The surface covered by this nanobody lay on a bacterial polynucleotide kinase. It was made largely of loops near the start of the chain, flanked by a short piece of helix and a lysine-rich stretch near the far end. Every structure and outcome described here was computed, and none rests on a binding measurement.

The target: MVRKKPTVIFDFDGVINSYVSGWTGADNTPDPPVEGIREAIAQIRHYYRVVVVSSRCYQPGGIEAIRAWLDKYDIAVDDVTDEKPPAKVLVDDRAILFDGNATVLLDKINTFQPWTKRNKSNETGRRIKP

The starting nanobody: QVQLQESGGGLVQAGGSLRLSCAASGRTSGLHIVGWFRQAPGTEREFVAAIFWIVGSTYYADSVKGRFTISIDKAKNTVYLQMNSLKPEDTAVYYCAAASRLGSGYGYEYWGQGTQVTVSS

Structure prediction before any mutation:
Amino acid sequence: MVRKKPTVIFDFDGVINSYVSGWTGADNTPDPPVEGIREAIAQIRHYYRVVVVSSRCYQPGGIEAIRAWLDKYDIAVDDVTDEKPPAKVLVDDRAILFDGNATVLLDKINTFQPWTKRNKSNETGRRIKP
Amino acid sequence: QVQLQESGGGLVQAGGSLRLSCAASGRTSGLHIVGWFRQAPGTEREFVAAIFWIVGSTYYADSVKGRFTISIDKAKNTVYLQMNSLKPEDTAVYYCAAASRLGSGYGYEYWGQGTQVTVSS
Repeated sequence: MVRKKPTVIFDFDGVINSYVSGWTGADNTPDPPVEGIREAIAQIRHYYRVVVVSSRCYQPGGIEAIRAWLDKYDIAVDDVTDEKPPAKVLVDDRAILFDGNATVLLDKINTFQPWTKRNKSNETGRRIKP
Repeated sequence: QVQLQESGGGLVQAGGSLRLSCAASGRTSGLHIVGWFRQAPGTEREFVAAIFWIVGSTYYADSVKGRFTISIDKAKNTVYLQMNSLKPEDTAVYYCAAASRLGSGYGYEYWGQGTQVTVSS
């Protein structure tokens, strides 16, 4: 058997696509890339298979629009798909890093903010106060 | 609620410059993003530029990159669009827009009235 690269899943909107116009339909991708993402994905692809999975992929024209957009900006990925593969990790701007403590999940969900809305002081981690 | 007021539009010769201002008032502390959009007659409204309120990252449509600069003065709650090297195809009504939450199922919630920019050849 041939050994294959481990897979990393990337969301599209808010990770690869800047999404600065908001939602304009699954088949319409008018926004520029997130700064630095082309170079980051190129570097990551030396070690990992990069697969894009997006809510757009489940809608008519969504996969085709993502592929055309990626080609326009010369961003090479290994697949764009509506099927989430087994993966080492997900890169997603709307995710909770689960630490094994289920009892705090509601609070984490209620206070969640994407990276584009976070205060820089929160980037160093959580502080626990008495 | 947030209210947005554009200013700075007008008539300018091709190659000239204009600076648009968008003054935000109301509950501005929760803003996520401020953007500029434009619409010419008979066309769909198009994205021009945006700045994220907290992180300060900026994004531009390909058609204006290198010519337009978006910036923010948080102390005045004002976002600027500096437009240089203007072309007749930049002629449009320019709208300032803002969102407190941009993402899955959410878009720009607050819109200004628009300001006309006309670039004569």

Residues are numbered sequentially along each chain, without an antibody numbering scheme. In the starting model, the binder's I33, F47, A50 and F52 gathered around target V20, and its framework residue F37 lay against S21. Binder D62 formed a salt bridge with target K72 and a hydrogen bond with Y73. A script chose the substitutions, and each mutant was built on and compared with the running best, initially this design.

The first mutant combined H32→K and S100→N and ranked far lower. In CDR1, H32 had hydrogen-bonded to target T116 and rested against T116 and K117, while CDR3's S100 had bound K117 through its backbone. The mutant could not be placed reliably. A lysine beside K117 may have brought charge repulsion, though either substitution could have been responsible.

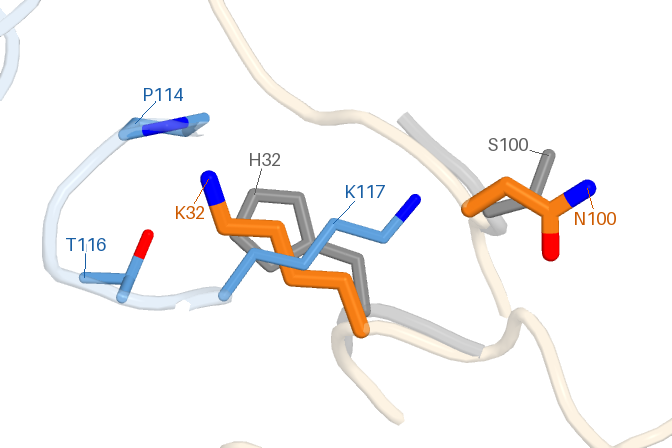
H32→K and S100→N laid onto the earlier pose near target T116 and K117, with old side chains gray, new ones orange and target residues blue. Each close-up shows one of several predicted models, with close polar atoms joined by dashes; only those that persist from model to model count as bonds in the text.

Y59→D, in CDR2, was predicted to impair binding severely. The tyrosine had spread across target S18, V20, P32 and V34 and hydrogen-bonded to the backbone of E35. With aspartate, no dependable binding arrangement emerged. A short, charged side chain probably could neither cover that largely nonpolar patch nor reach the backbone beyond it.

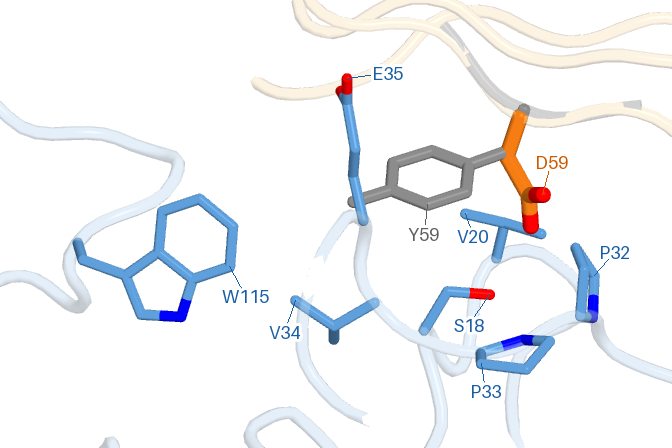
Y59→D laid onto the earlier pose, with target V20, P32, V34 and E35.

A large loss of stability was predicted for the complex with Y108→P. This CDR3 tyrosine had leaned on target V20 and S21 and made a hydrogen bond to the V20 backbone. Proline lacks both the aromatic ring and the hydroxyl, and it constrains the loop, any of which might explain why the mutant's position was uncertain.

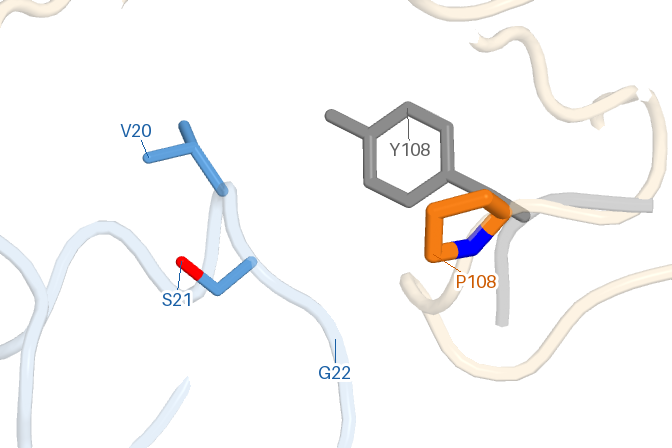
Y108→P laid onto the earlier pose, beside target V20, S21 and G22.

Together, I54→D and L102→T were expected to hurt badly. I54 in CDR2 had touched target K117, and L102 in CDR3 had covered Y19, V20 and G22 while its backbone bonded to R94. Both nonpolar side chains became polar, and the model lost a clear binding mode, leaving their separate effects unknown.

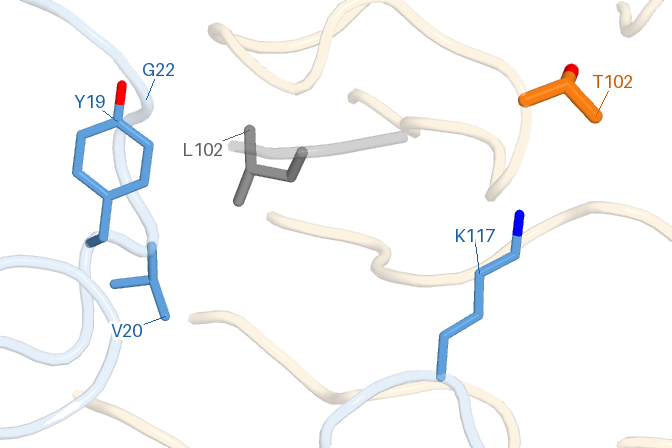
L102→T laid onto the earlier pose, near target Y19, V20 and G22.

The mutant with Y59→L and S104→Y ranked far below the running best. Leucine kept position 59 nonpolar but gave up the ring and its hydroxyl, while tyrosine added bulk where CDR3's S104 had only grazed target Y19 and R94. No trustworthy complex was found to distinguish lost contact from crowding.

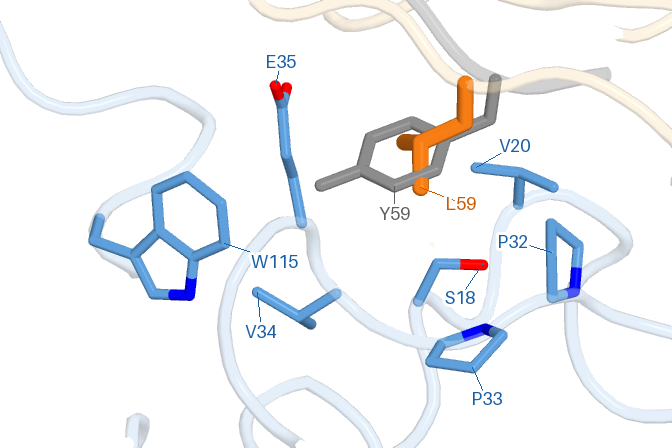
Y59→L, with target S18, V20, P32, V34 and E35.

Pairing F52→N with Y59→N was predicted to diminish binding sharply. Both CDR2 rings had lain against target V20, and F52 had also reached T116. Small polar amides would be expected to leave the valine poorly covered, which fits the failure to find a convincing placement.

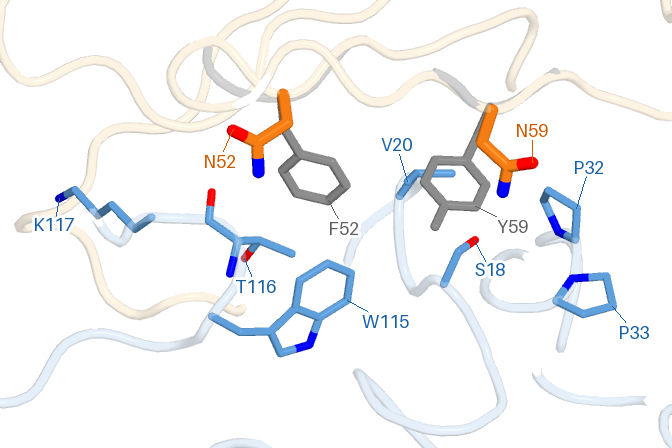
F52→N and Y59→N laid onto the earlier pose, near target S18, V20, P32 and T116.

I33→D with L102→I was predicted to destabilize the complex greatly. I33 in CDR1 and L102 had both contacted target V20, and the mutant's docking was unresolved. Burying a charge against valine is usually costly, although isoleucine's different branching could also have spoiled the fit at 102.

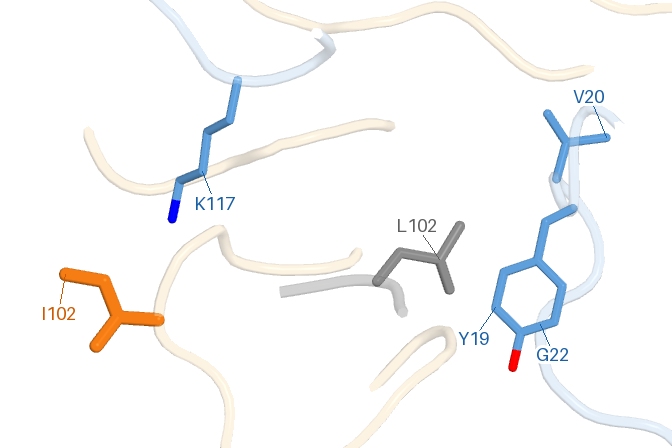
L102→I laid onto the earlier pose, beside target Y19, V20 and G22.

Next came H32→Y and V34→A, which ranked much lower and gave no reliable complex. The histidine's contacts with target T116 and K117 were at stake again. The binder's V34 had no lasting contact with the target, so any effect of shrinking it was presumably indirect.

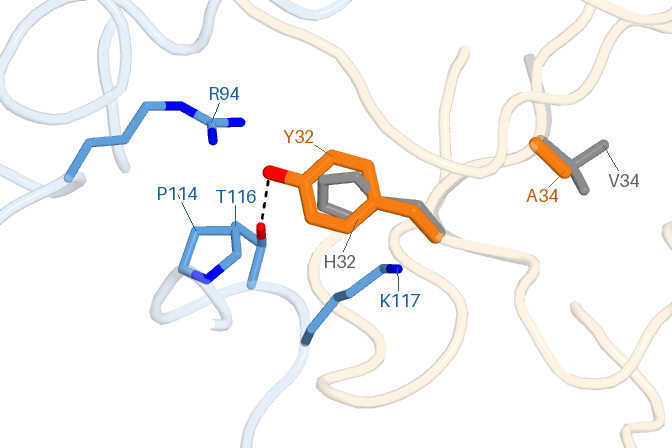
H32→Y and V34→A, with target R94, P114, T116 and K117.

The combination of G30→L and Y106→L was expected to hurt. G30 in CDR1 had bonded to target K117 through its backbone, and Y106 in CDR3 had just brushed Y19. The mutant's placement was doubtful, and these sparse contacts did not explain the decline.

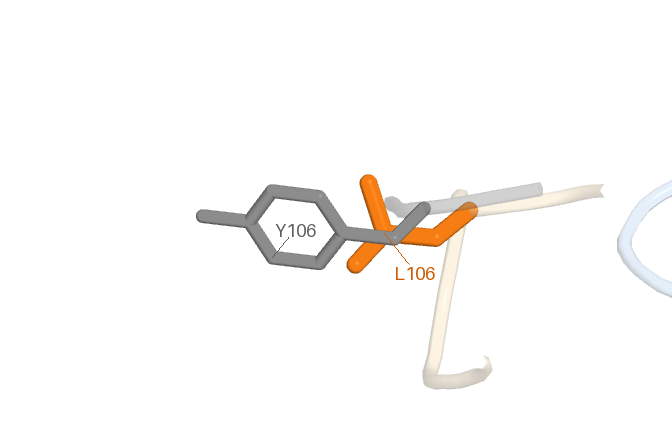
Y106→L, with no target residue close enough to be drawn.

With G103→F and Y108→F, binding was predicted to be heavily impaired. G103 in CDR3 had sat at the fringe of target Y19 and R94, where a ring might not fit. Phenylalanine at 108 removed the hydroxyl, the likely partner of the V20 backbone. Either could account for the lack of a settled binding mode.

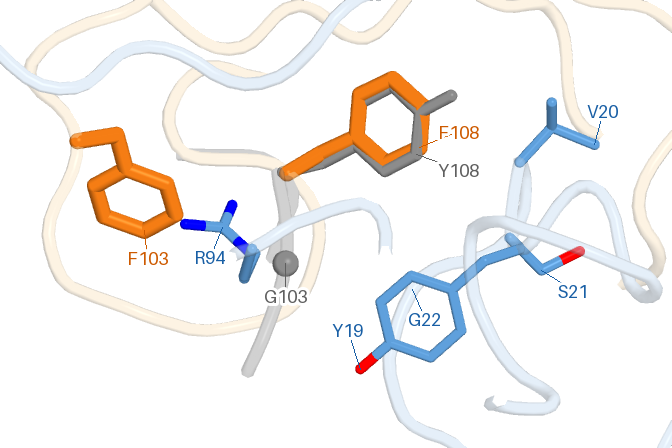
G103→F and Y108→F laid onto the earlier pose, near target Y19, V20, S21 and R94.

G30→N left the ranking essentially unchanged. Asparagine made a hydrogen bond to target K117, as the glycine backbone had done, so one polar contact apparently stood in for another. The running best kept its glycine.

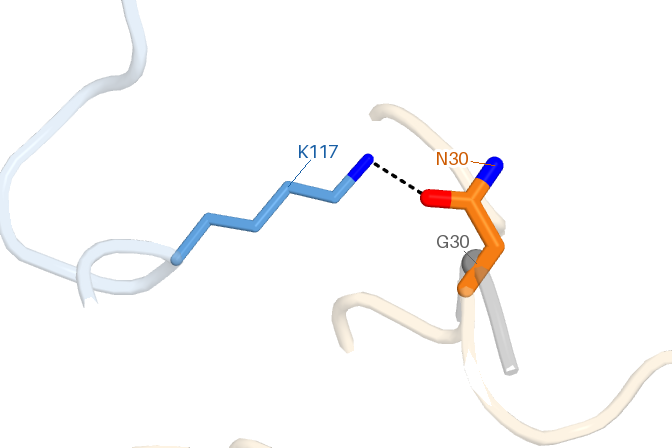
G30→N beside target K117.

On its own, F52→Y was predicted to diminish binding. The phenylalanine had nestled against target V20 and T116, and the tyrosine version could not be positioned with confidence. Only a hydroxyl had been added, suggesting that this spot lacked either room or a partner for a polar group.

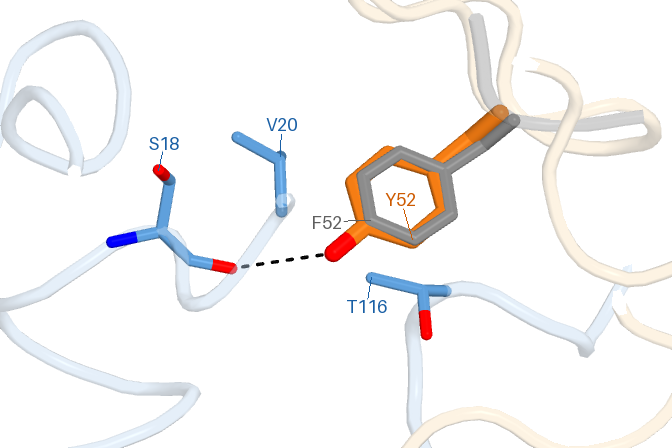
F52→Y, with target S18, V20 and T116.

H32→Y alone ranked far lower and again left the complex ill-defined. The earlier pairing therefore had not needed V34→A to fall so far. Histidine's compact ring probably combined a hydrogen bond to target T116 with a snug fit against K117 in a way the longer tyrosine could not.

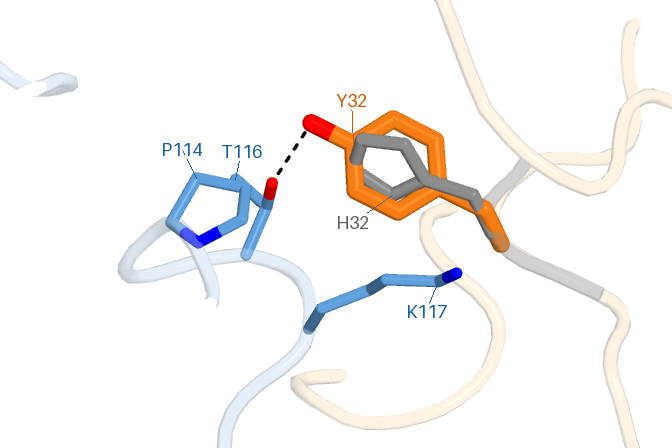
H32→Y near target P114, T116 and K117.

S57→Y was predicted to boost binding and was carried into the running best. The CDR2 serine had made no persistent target contact, whereas tyrosine reached W115, and binder D62 also settled against target Y73. The gain plausibly came from adding aromatic surface against tryptophan while leaving the established contacts in place.

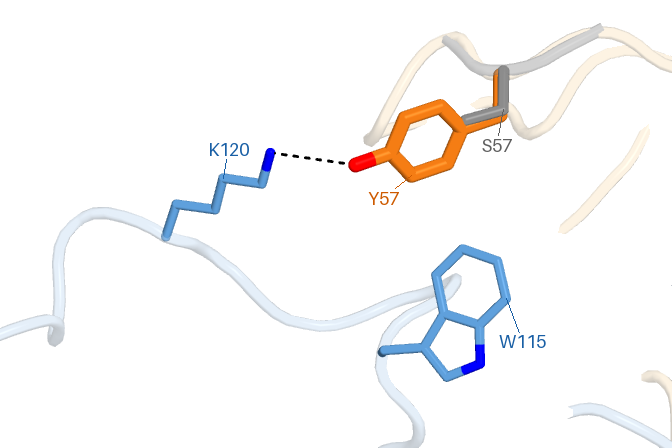
S57→Y, with target W115 and K120.

The pair T58→K and S104→G ranked higher still, and both were kept. Position 58 in CDR2 had no stable target contact before or after, and position 104 continued to skim target R94. The contacts offered no explanation, and neither substitution could be credited alone.

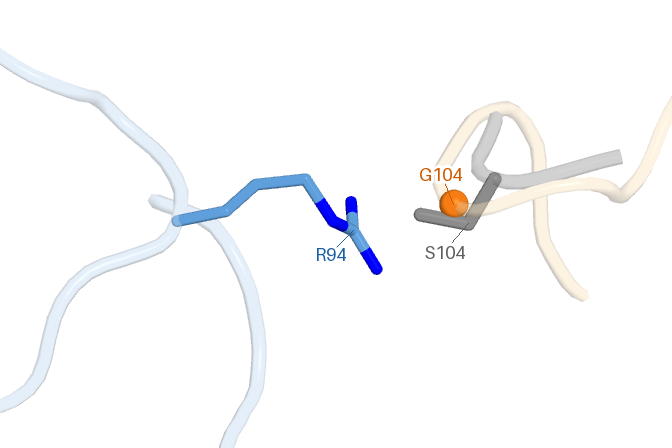
S104→G near target R94.

I54→G with S100→Y was predicted to stabilize the complex, and both joined the running best. Glycine gave up isoleucine's contact with target K117 and only lightly met R118 and K120. Y100 retained the backbone hydrogen bond to K117, which needs no particular side chain. CDR2 may have gained useful flexibility, but the two effects were not separated.

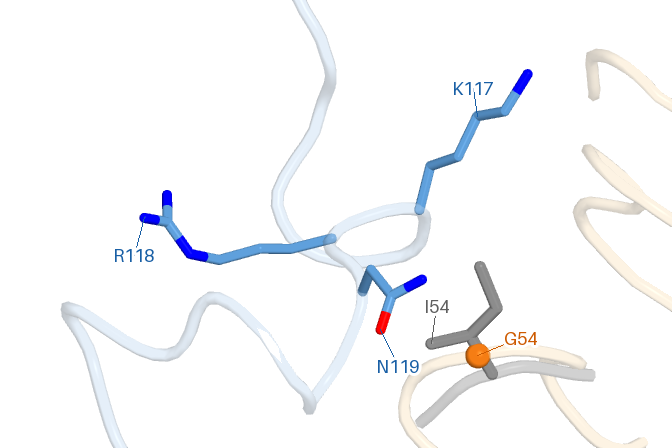
I54→G, with target K117, R118 and N119.

V55→T and Y57→W together were predicted to impair binding. In CDR2, V55 had by then been touching target T116 and R118, and threonine kept only T116. Tryptophan stayed against W115 and additionally reached K129. That extra reach apparently did not offset the more polar residue at 55, unless the bigger ring was itself a poorer fit.

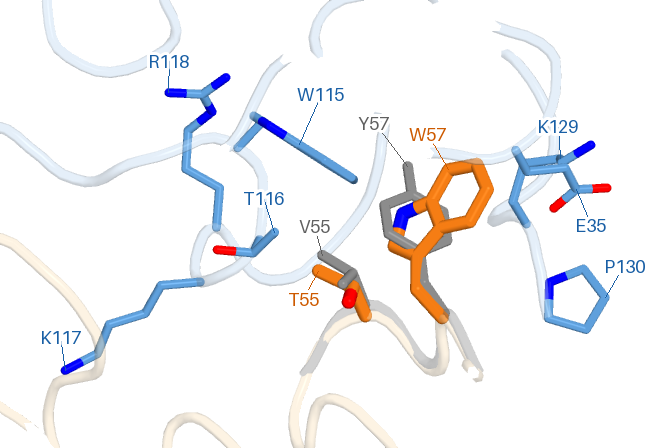
V55→T and Y57→W, with target W115, T116, R118 and K129.

The mutant carrying H32→G and Y59→T ranked far beneath the running best, with no credible placement. It removed the ring that had bonded to target T116 and the one that had spanned V20, P32 and V34. The result agreed with the earlier single substitutions at both positions.

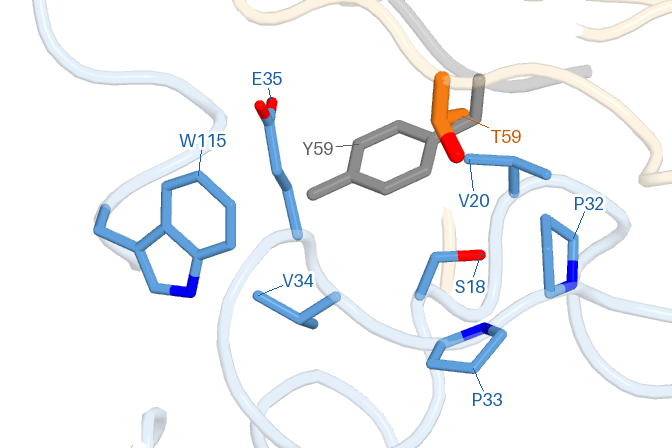
Y59→T, with target S18, V20, P32, V34 and E35.

The best design overall carried I54→G, S57→Y, T58→K, S100→Y and S104→G. It ranked far above the start, and its interface was predicted with confidence.

The final nanobody: QVQLQESGGGLVQAGGSLRLSCAASGRTSGLHIVGWFRQAPGTEREFVAAIFWGVGYKYYADSVKGRFTISIDKAKNTVYLQMNSLKPEDTAVYYCAAAYRLGGGYGYEYWGQGTQVTVSS

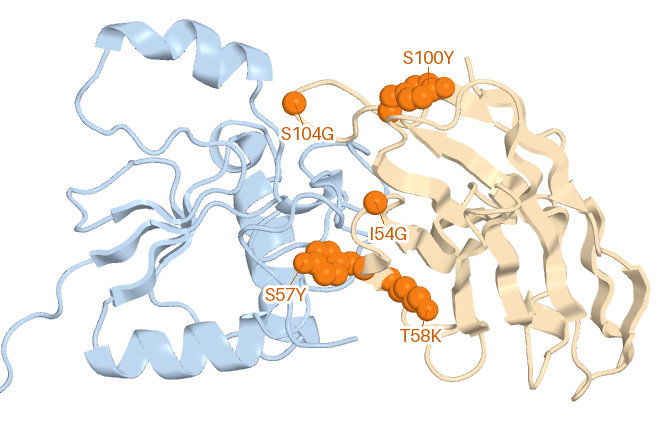
The whole final complex, with the target pale blue, the binder pale orange and side chains that differ from the start as orange spheres.

The predictions favored a close, mostly nonpolar enclosure of target V20, supplied by the binder's I33, F47, A50, F52, Y59, L102 and Y108. Single substitutions supported phenylalanine at 52, tyrosine at 59 and, against proline at least, tyrosine at 108, with both tyrosines also bonding to target backbone. The case for I33 and L102 rested on their contacts and on double mutants.

Along target W115 to R118, the models favored histidine at binder position 32 and tyrosine at 57, and the best design kept valine at 55 and backbone hydrogen bonds from 30 and 100 to K117. D62 paired with target K72 and Y73 but was never varied. The predictions argued against adding charged or polar groups around V20, removing the rings that covered it, or replacing H32. The predicted gains came at the rim, through an aromatic contact with W115 and paired changes at 58 and 104 and at 54 and 100, whose individual contributions remained unknown.